The binder covers a surface where a hydrophobic stretch of helix lies beside an arginine-rich patch, with glutamates along one edge. This surface belongs to the target, a rhodanese-like domain-containing protein from Myxococcota. Every structure and binding outcome described here is computed, not measured.

Target sequence: MRDLVHTYFHLPERLDRKTVRELKRRVRAGEVVLVDLRPAEEHAAGHPSGAIHAPADALDAHLDAIPADREVVAFCRGRFCVVAEEGTRRLREAGLSATNLGASPAHLMRFGYPAEAALRPARVTEASD

The starting design is a helical minibinder of 81 residues: QLSKEEKKFKNFLFESLFKLLKKYAKKELPEKKIKEIVIKATEKFEKKGKNIKYVFSDLYYQAWKYGVSDYTIELLEEELE

A model of the two together, with the target as the first chain:
Amino acid sequence: MRDLVHTYFHLPERLDRKTVRELKRRVRAGEVVLVDLRPAEEHAAGHPSGAIHAPADALDAHLDAIPADREVVAFCRGRFCVVAEEGTRRLREAGLSATNLGASPAHLMRFGYPAEAALRPARVTEASD
Amino acid sequence: QLSKEEKKFKNFLFESLFKLLKKYAKKELPEKKIKEIVIKATEKFEKKGKNIKYVFSDLYYQAWKYGVSDYTIELLEEELE
């Protein structure tokens, strides 16, 4: 399995804590915006604070909401995610300065990126399990 | 649809991913649900032009949907690096 993954994916170096800290600084400075390419249900369940939601299956409809005057760092579900590769390509075709994060949002938040849940769990008694 | 070689490759994907996910998720989900995750993800092999990148993308989605923790997924990623 590992050999197969290395054949099909050209993986960047794993984001370390220093890189996540620098990304956080650049976002706060207005140099970078994060774009969440995941479906609405995943975005609502939790995402890096301030990420713009532009789901990949409707990306063209969300392009106007993405600032064109700064770097765009796009993400999806994790390190081996074709949706992030394809979404980043589409963002570049639209004229944005876009790069693929190459990591999960959970990885960012684990290394100190602030998290935002779309809602507090409403009422647990209203959830169907 | 799938050639003999492609069926063998899909079976290899299934068995390898099932073994890997079971290793890390066995305390979070019953084996039957772990198997369902991997079945659904490997169906993308034939449904998405036999491109394994779609298998991995859907593995993330199915695992999340079934309630596999983010921590478990990161351990799986670390083994594959």

Each step alters the template, the best design so far. Changes always refer to binder residues, and those made together share one outcome.

Problem: What does Y61K/E77D do to the starting design?

Solution: It is predicted to be strongly deleterious. Binder Tyr61, in helix 3, hydrogen-bonds to target Glu41, while Glu77, in helix 4, hydrogen-bonds to the backbone of target Arg79. The variant has no reliable placement on the target, so its contacts cannot show whether one change or the combination is responsible.

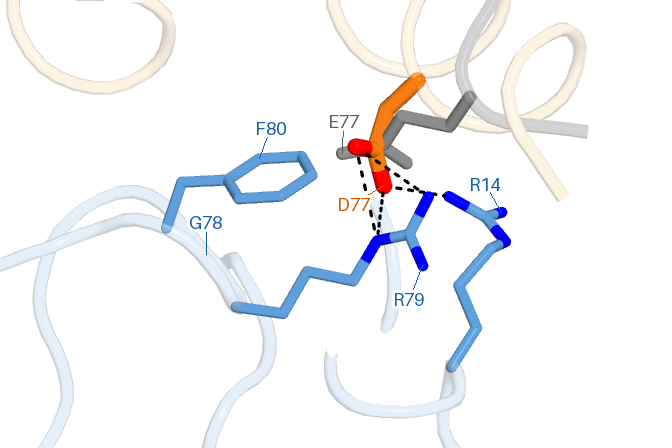
E77D near target Arg79 and Phe80, with the old side chain gray, the new one orange and the target blue. The close-ups each come from a single predicted structure, whose polar contacts are dashed; the text counts only contacts that most of the models share.

Problem: How does K53V/E77I fare?

Solution: This variant is a far poorer predicted binder, with no convincing complex. Lys53, in binder helix 3, lies against target Phe9 and Val82 and forms a salt bridge with Glu85. Branched hydrocarbon side chains can supply neither that charge nor the polar group of binder Glu77, which may explain the loss.

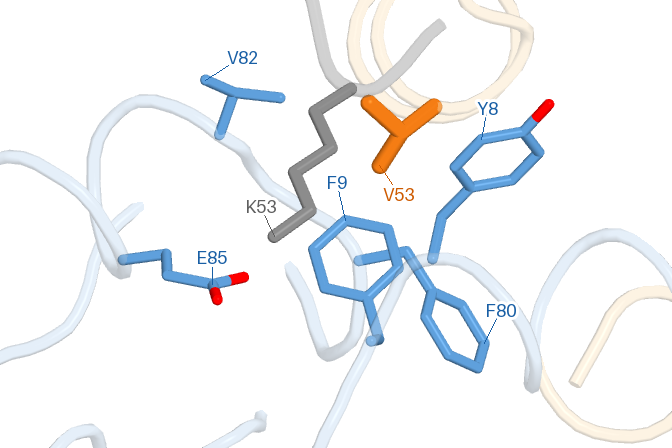
K53V beside target Phe9, Val82 and Glu85.

Problem: What follows from Y61K/E74D?

Solution: The result is a better predicted binder and becomes the template. Binder Lys61 gives up the hydrogen bond to target Glu41 but still rests against Arg77. In helix 4, binder Asp74 keeps the contacts with target His107 and Arg110, and adds a salt bridge and backbone hydrogen bond with Arg14. The shorter acid may fit this basic patch better.

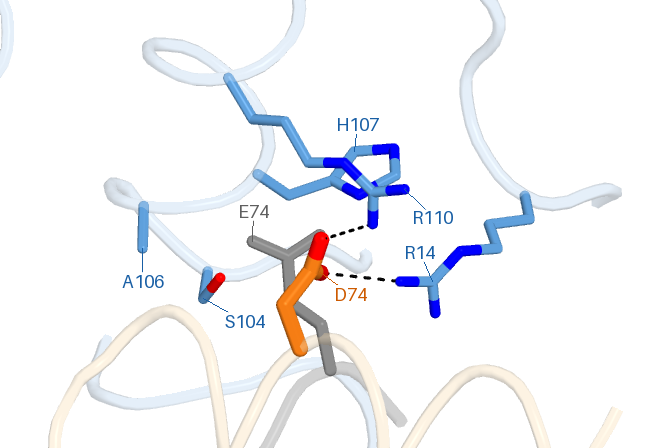
E74D among target Arg14, His107 and Arg110.

Problem: Does Y54R/K65F/L80I help or hurt?

Solution: It is predicted to be highly deleterious, leaving the binding mode uncertain. In the template, Tyr54 covers target Val82, Lys65 hardly reaches the target, and Leu80 nestles against target Met1, Val5 and Phe80. A charge at 54 or altered branching at 80 could disturb this hydrophobic packing.

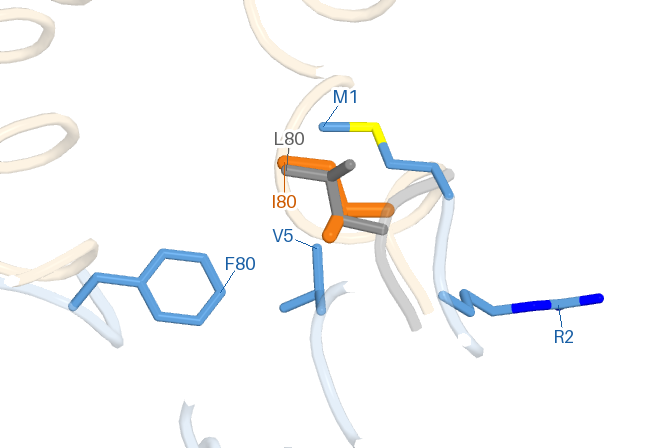
L80I against target Met1, Val5 and Phe80.

Problem: What is the effect of W64E/E79V?

Solution: A much poorer predicted binder results, without a dependable pose. Trp64, in binder helix 3, lies across target Glu41, Glu42 and Arg123, whereas binder Glu79 only grazes target Arg2. Replacing the broad ring with an acid plausibly costs packing and repels those target glutamates.

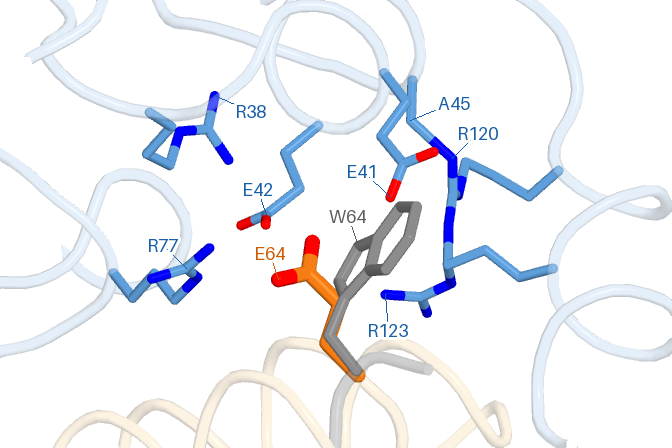
W64E, laid onto the template's pose, near target Glu41, Glu42 and Arg123.

Problem: How does K40L/Y60D/E78N compare with the template?

Solution: It is a far poorer predicted binder and cannot be placed reliably. Tyr60, in binder helix 3, lines the target loop from Arg77 to Cys81 and hydrogen-bonds to its backbone, a reach aspartate probably cannot match. E78N also removes the charge that pairs with target Arg14 and Arg110. Binder Lys40 is peripheral.

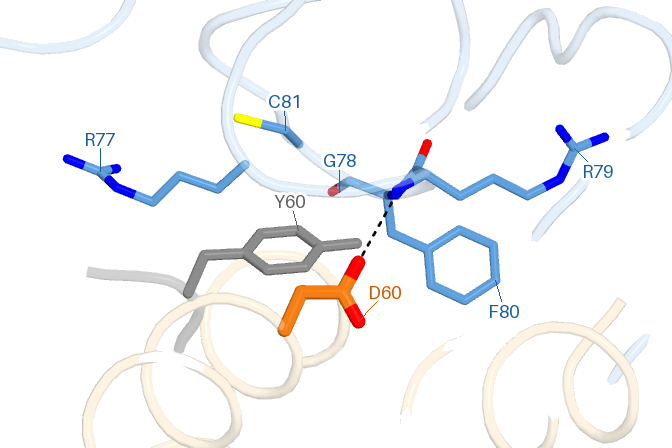
Y60D at the target loop from Arg77 to Cys81.

Problem: What happens with E77T/E78D/E81G?

Solution: The set is predicted to be severely deleterious, and no credible complex emerges. These glutamates near the binder's C terminus all form salt bridges with target Arg14, and Glu81 also pairs with target Arg79. Removing or shortening them likely weakens the charge match.

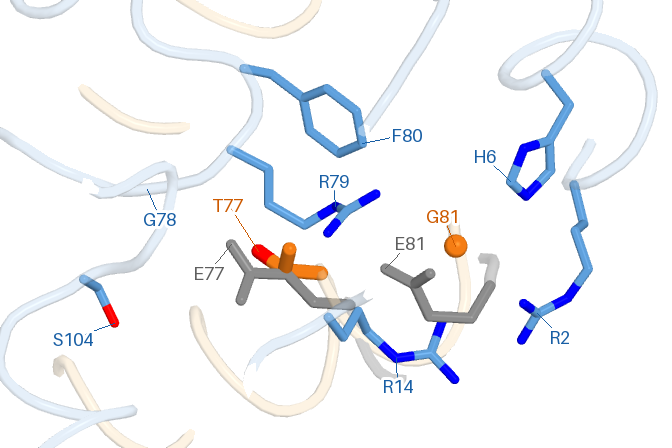
E81G and E77T near target Arg14, Arg79 and Phe80.

Problem: Where does K65R/E81Q lead?

Solution: It gives a poorer predicted binder. Binder Arg65 gains a salt bridge with target Asp129. The terminal Gln81 still touches target Arg14, but loses the salt bridges with Arg14 and Arg79 and the backbone hydrogen bonds to Arg2 and His6. The new pairing apparently fails to offset these losses, though packing also shifts elsewhere.

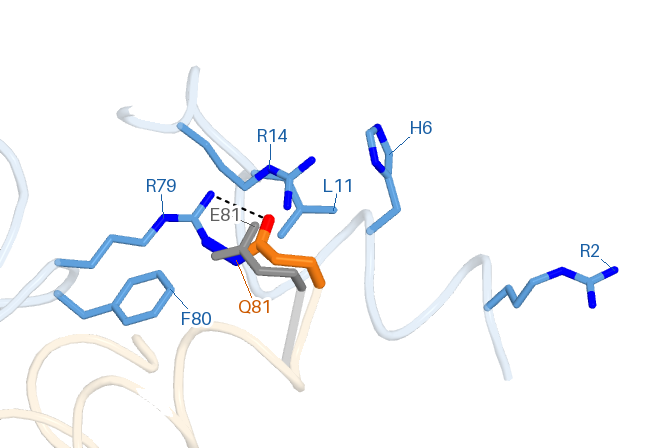
E81Q among target Arg2, His6, Arg14 and Arg79.

Problem: What does L17M/E81W do?

Solution: This pair is predicted to be deleterious. In binder helix 1, Met17 only brushes target Met1, where leucine packs. Binder Trp81 leans on target His6 and Arg14 and keeps the backbone bond to Arg2, but the salt bridges disappear. Bulk seems a poor substitute for charge here.

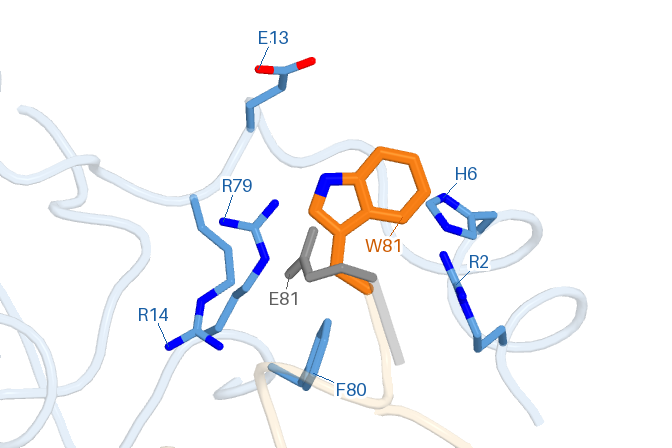
E81W beside target Arg2, His6 and Arg14.

Problem: How does the template respond to F56R/L75Y/E81D?

Solution: The variant is a much poorer predicted binder, with no trustworthy pose. Phe56, in binder helix 3, sits among target Met1, Val5, Phe9 and Phe80, a nonpolar setting that probably disfavors arginine. Binder Asp81 keeps the terminal charge but shortens its reach, while Leu75 has little contact to lose.

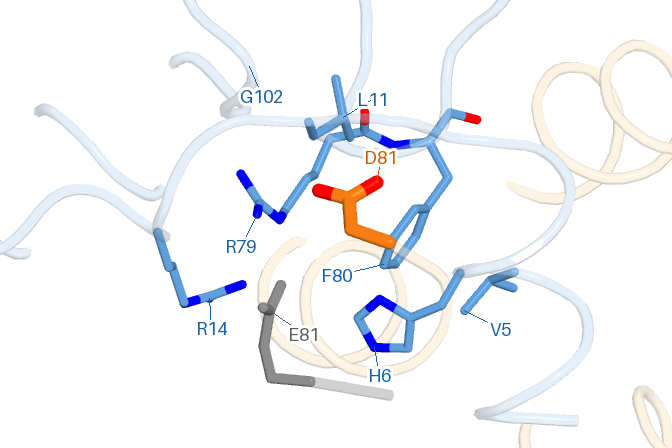
E81D, laid onto the template's pose, near target His6, Arg14 and Arg79.

Problem: Does I52P/E77D/L80M help or hurt?

Solution: It is predicted to be beneficial, and all three changes are carried forward. Binder Pro52, at the start of helix 3 where proline is often tolerated, keeps target Tyr8 but releases Leu4. Binder Asp77 loses the salt bridge with target Arg14 yet holds the Arg79 backbone, and flexible Met80 retains leucine's hydrophobic partners. New packing of binder Asn51 on target Tyr8 and binder Ser57 on target Val82 suggests a favorable resettling, despite losses elsewhere. Both changes from the first step now sit in the template, so context evidently matters.

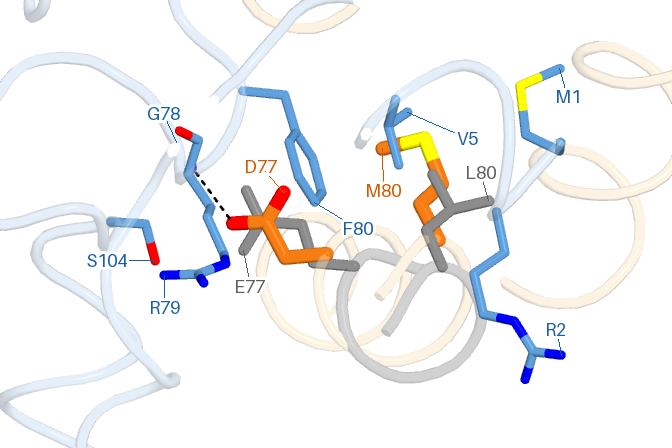
L80M and E77D near target Met1, Val5, Arg79 and Phe80.

Problem: What comes of L13I/N51M/Y60E?

Solution: It is predicted to be strongly deleterious, with no well-defined complex. Template Leu13 skims target Leu4, and template Asn51 meets target Tyr8. As with Y60D, an acid replaces the ring that lines the target loop, a likely cost even with arginines nearby.

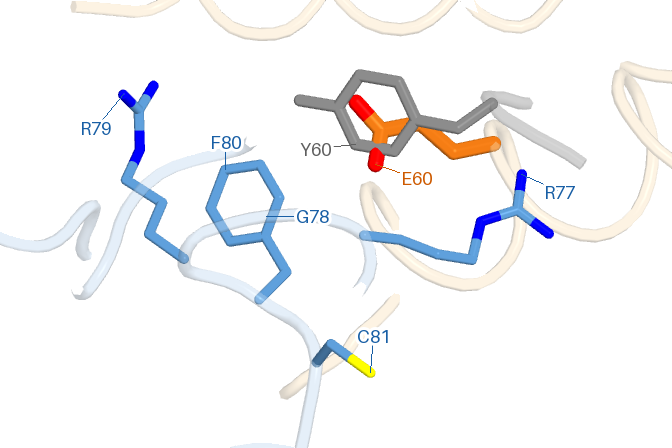
Y60E beside target Arg77, Arg79 and Phe80.

Problem: How does F12I/Y66F/L75E fare?

Solution: It is a better predicted binder and takes over as the template. Binder positions 12 and 75 lose faint contacts with target Leu4 and Arg110, respectively, while binder Phe66 just reaches target Thr125. These marginal contacts do not explain the gain.

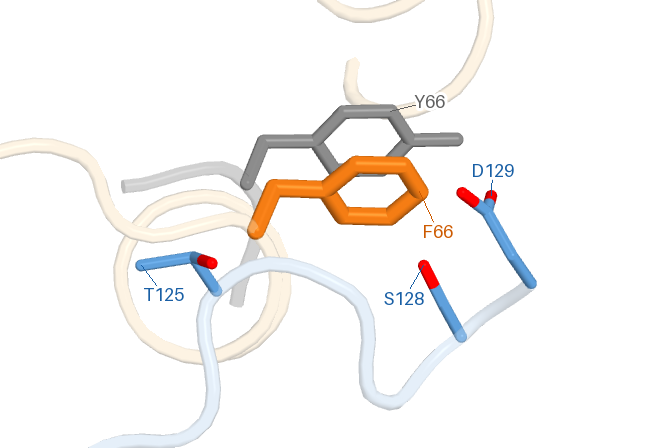
Y66F near target Thr125, Ser128 and Asp129.

Problem: What is the effect of L17V/Y71W/M80R?

Solution: The combination is predicted to be highly deleterious, and its placement is uncertain. In the template, Leu17 touches target Met1, Tyr71 rests on target Ala106, and Met80 meets target Met1, Val5 and Phe80. Valine may fall short, tryptophan may crowd, and arginine would bring charge into a nonpolar cluster.

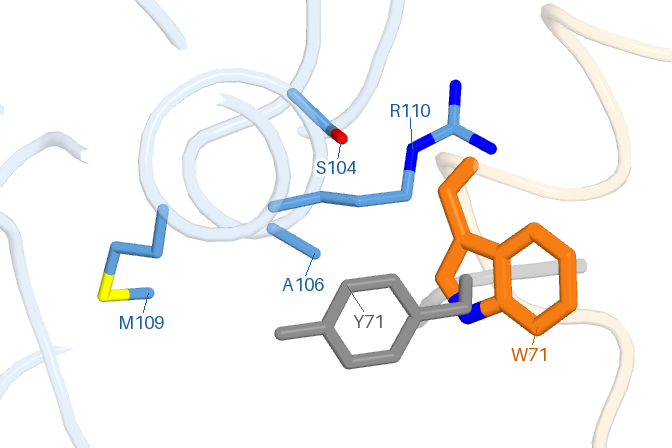
Y71W beside target Ala106, Met109 and Arg110.

Problem: What follows from F9Y/K53P/F56N?

Solution: A far poorer predicted binder emerges, lacking a reliable pose. Binder Phe9 and Phe56 both contact target Leu4, so more polar replacements may weaken the hydrophobic face. Proline at binder position 53 cannot pair with target Glu85 and might distort helix 3.

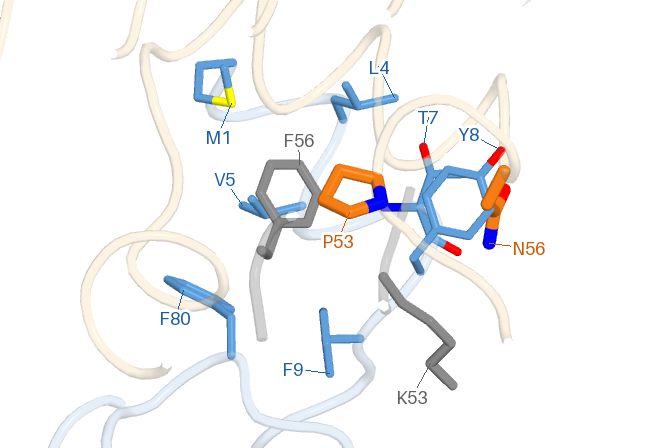
F56N and K53P, laid onto the template's pose, near target Leu4, Val5, Tyr8 and Phe9.

Problem: What does F9M/K53D do?

Solution: It is predicted to be severely deleterious, with no convincing complex. Methionine removes the binder's ring beside target Leu4. Aspartate lacks the long chain that binder Lys53 lays against target Tyr8, Phe9 and Val82, and it probably repels target Glu85.

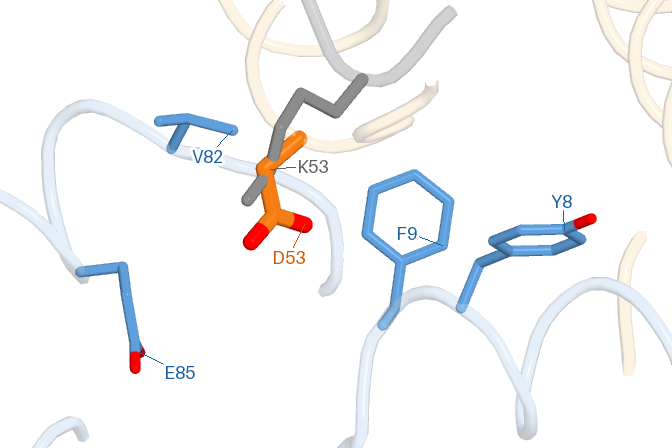
K53D among target Tyr8, Phe9, Val82 and Glu85.

The best design overall carries F12I/I52P/Y61K/Y66F/E74D/L75E/E77D/L80M. It is a far better predicted binder than the start, with a confidently modelled interface.

Final sequence: QLSKEEKKFKNILFESLFKLLKKYAKKELPEKKIKEIVIKATEKFEKKGKNPKYVFSDLYKQAWKFGVSDYTIDELDEEME

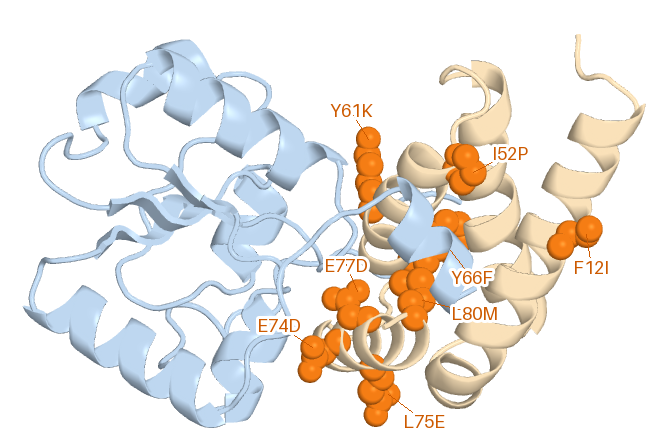
The whole final complex, with the target pale blue, the binder pale orange and side chains that differ from the start as orange spheres.

For this target, the predictions favor a binder with a hydrophobic face and an acidic end, although no change is tested alone. Nonpolar binder side chains at 9, 17, 56 and 80 cover the target's N-terminal stretch, with Met80 also reaching target Phe80. Binder Tyr60 supplies a ring and hydrogen bonds for the target's Arg77 to Cys81 loop, Trp64 offers a broad surface to target Glu41 and Glu42, and Lys53 provides a long, positive partner for target Glu85.

Facing the target's basic patch of Arg14, Arg79 and Arg110, the favored binder has aspartates at 74 and 77 and glutamates at 78 and 81. The predictions argue against acids at binder positions 53, 60 and 64, arginine at 56 or 80, and a neutral residue at 81. Even conservative changes are best judged alongside those that accompany them.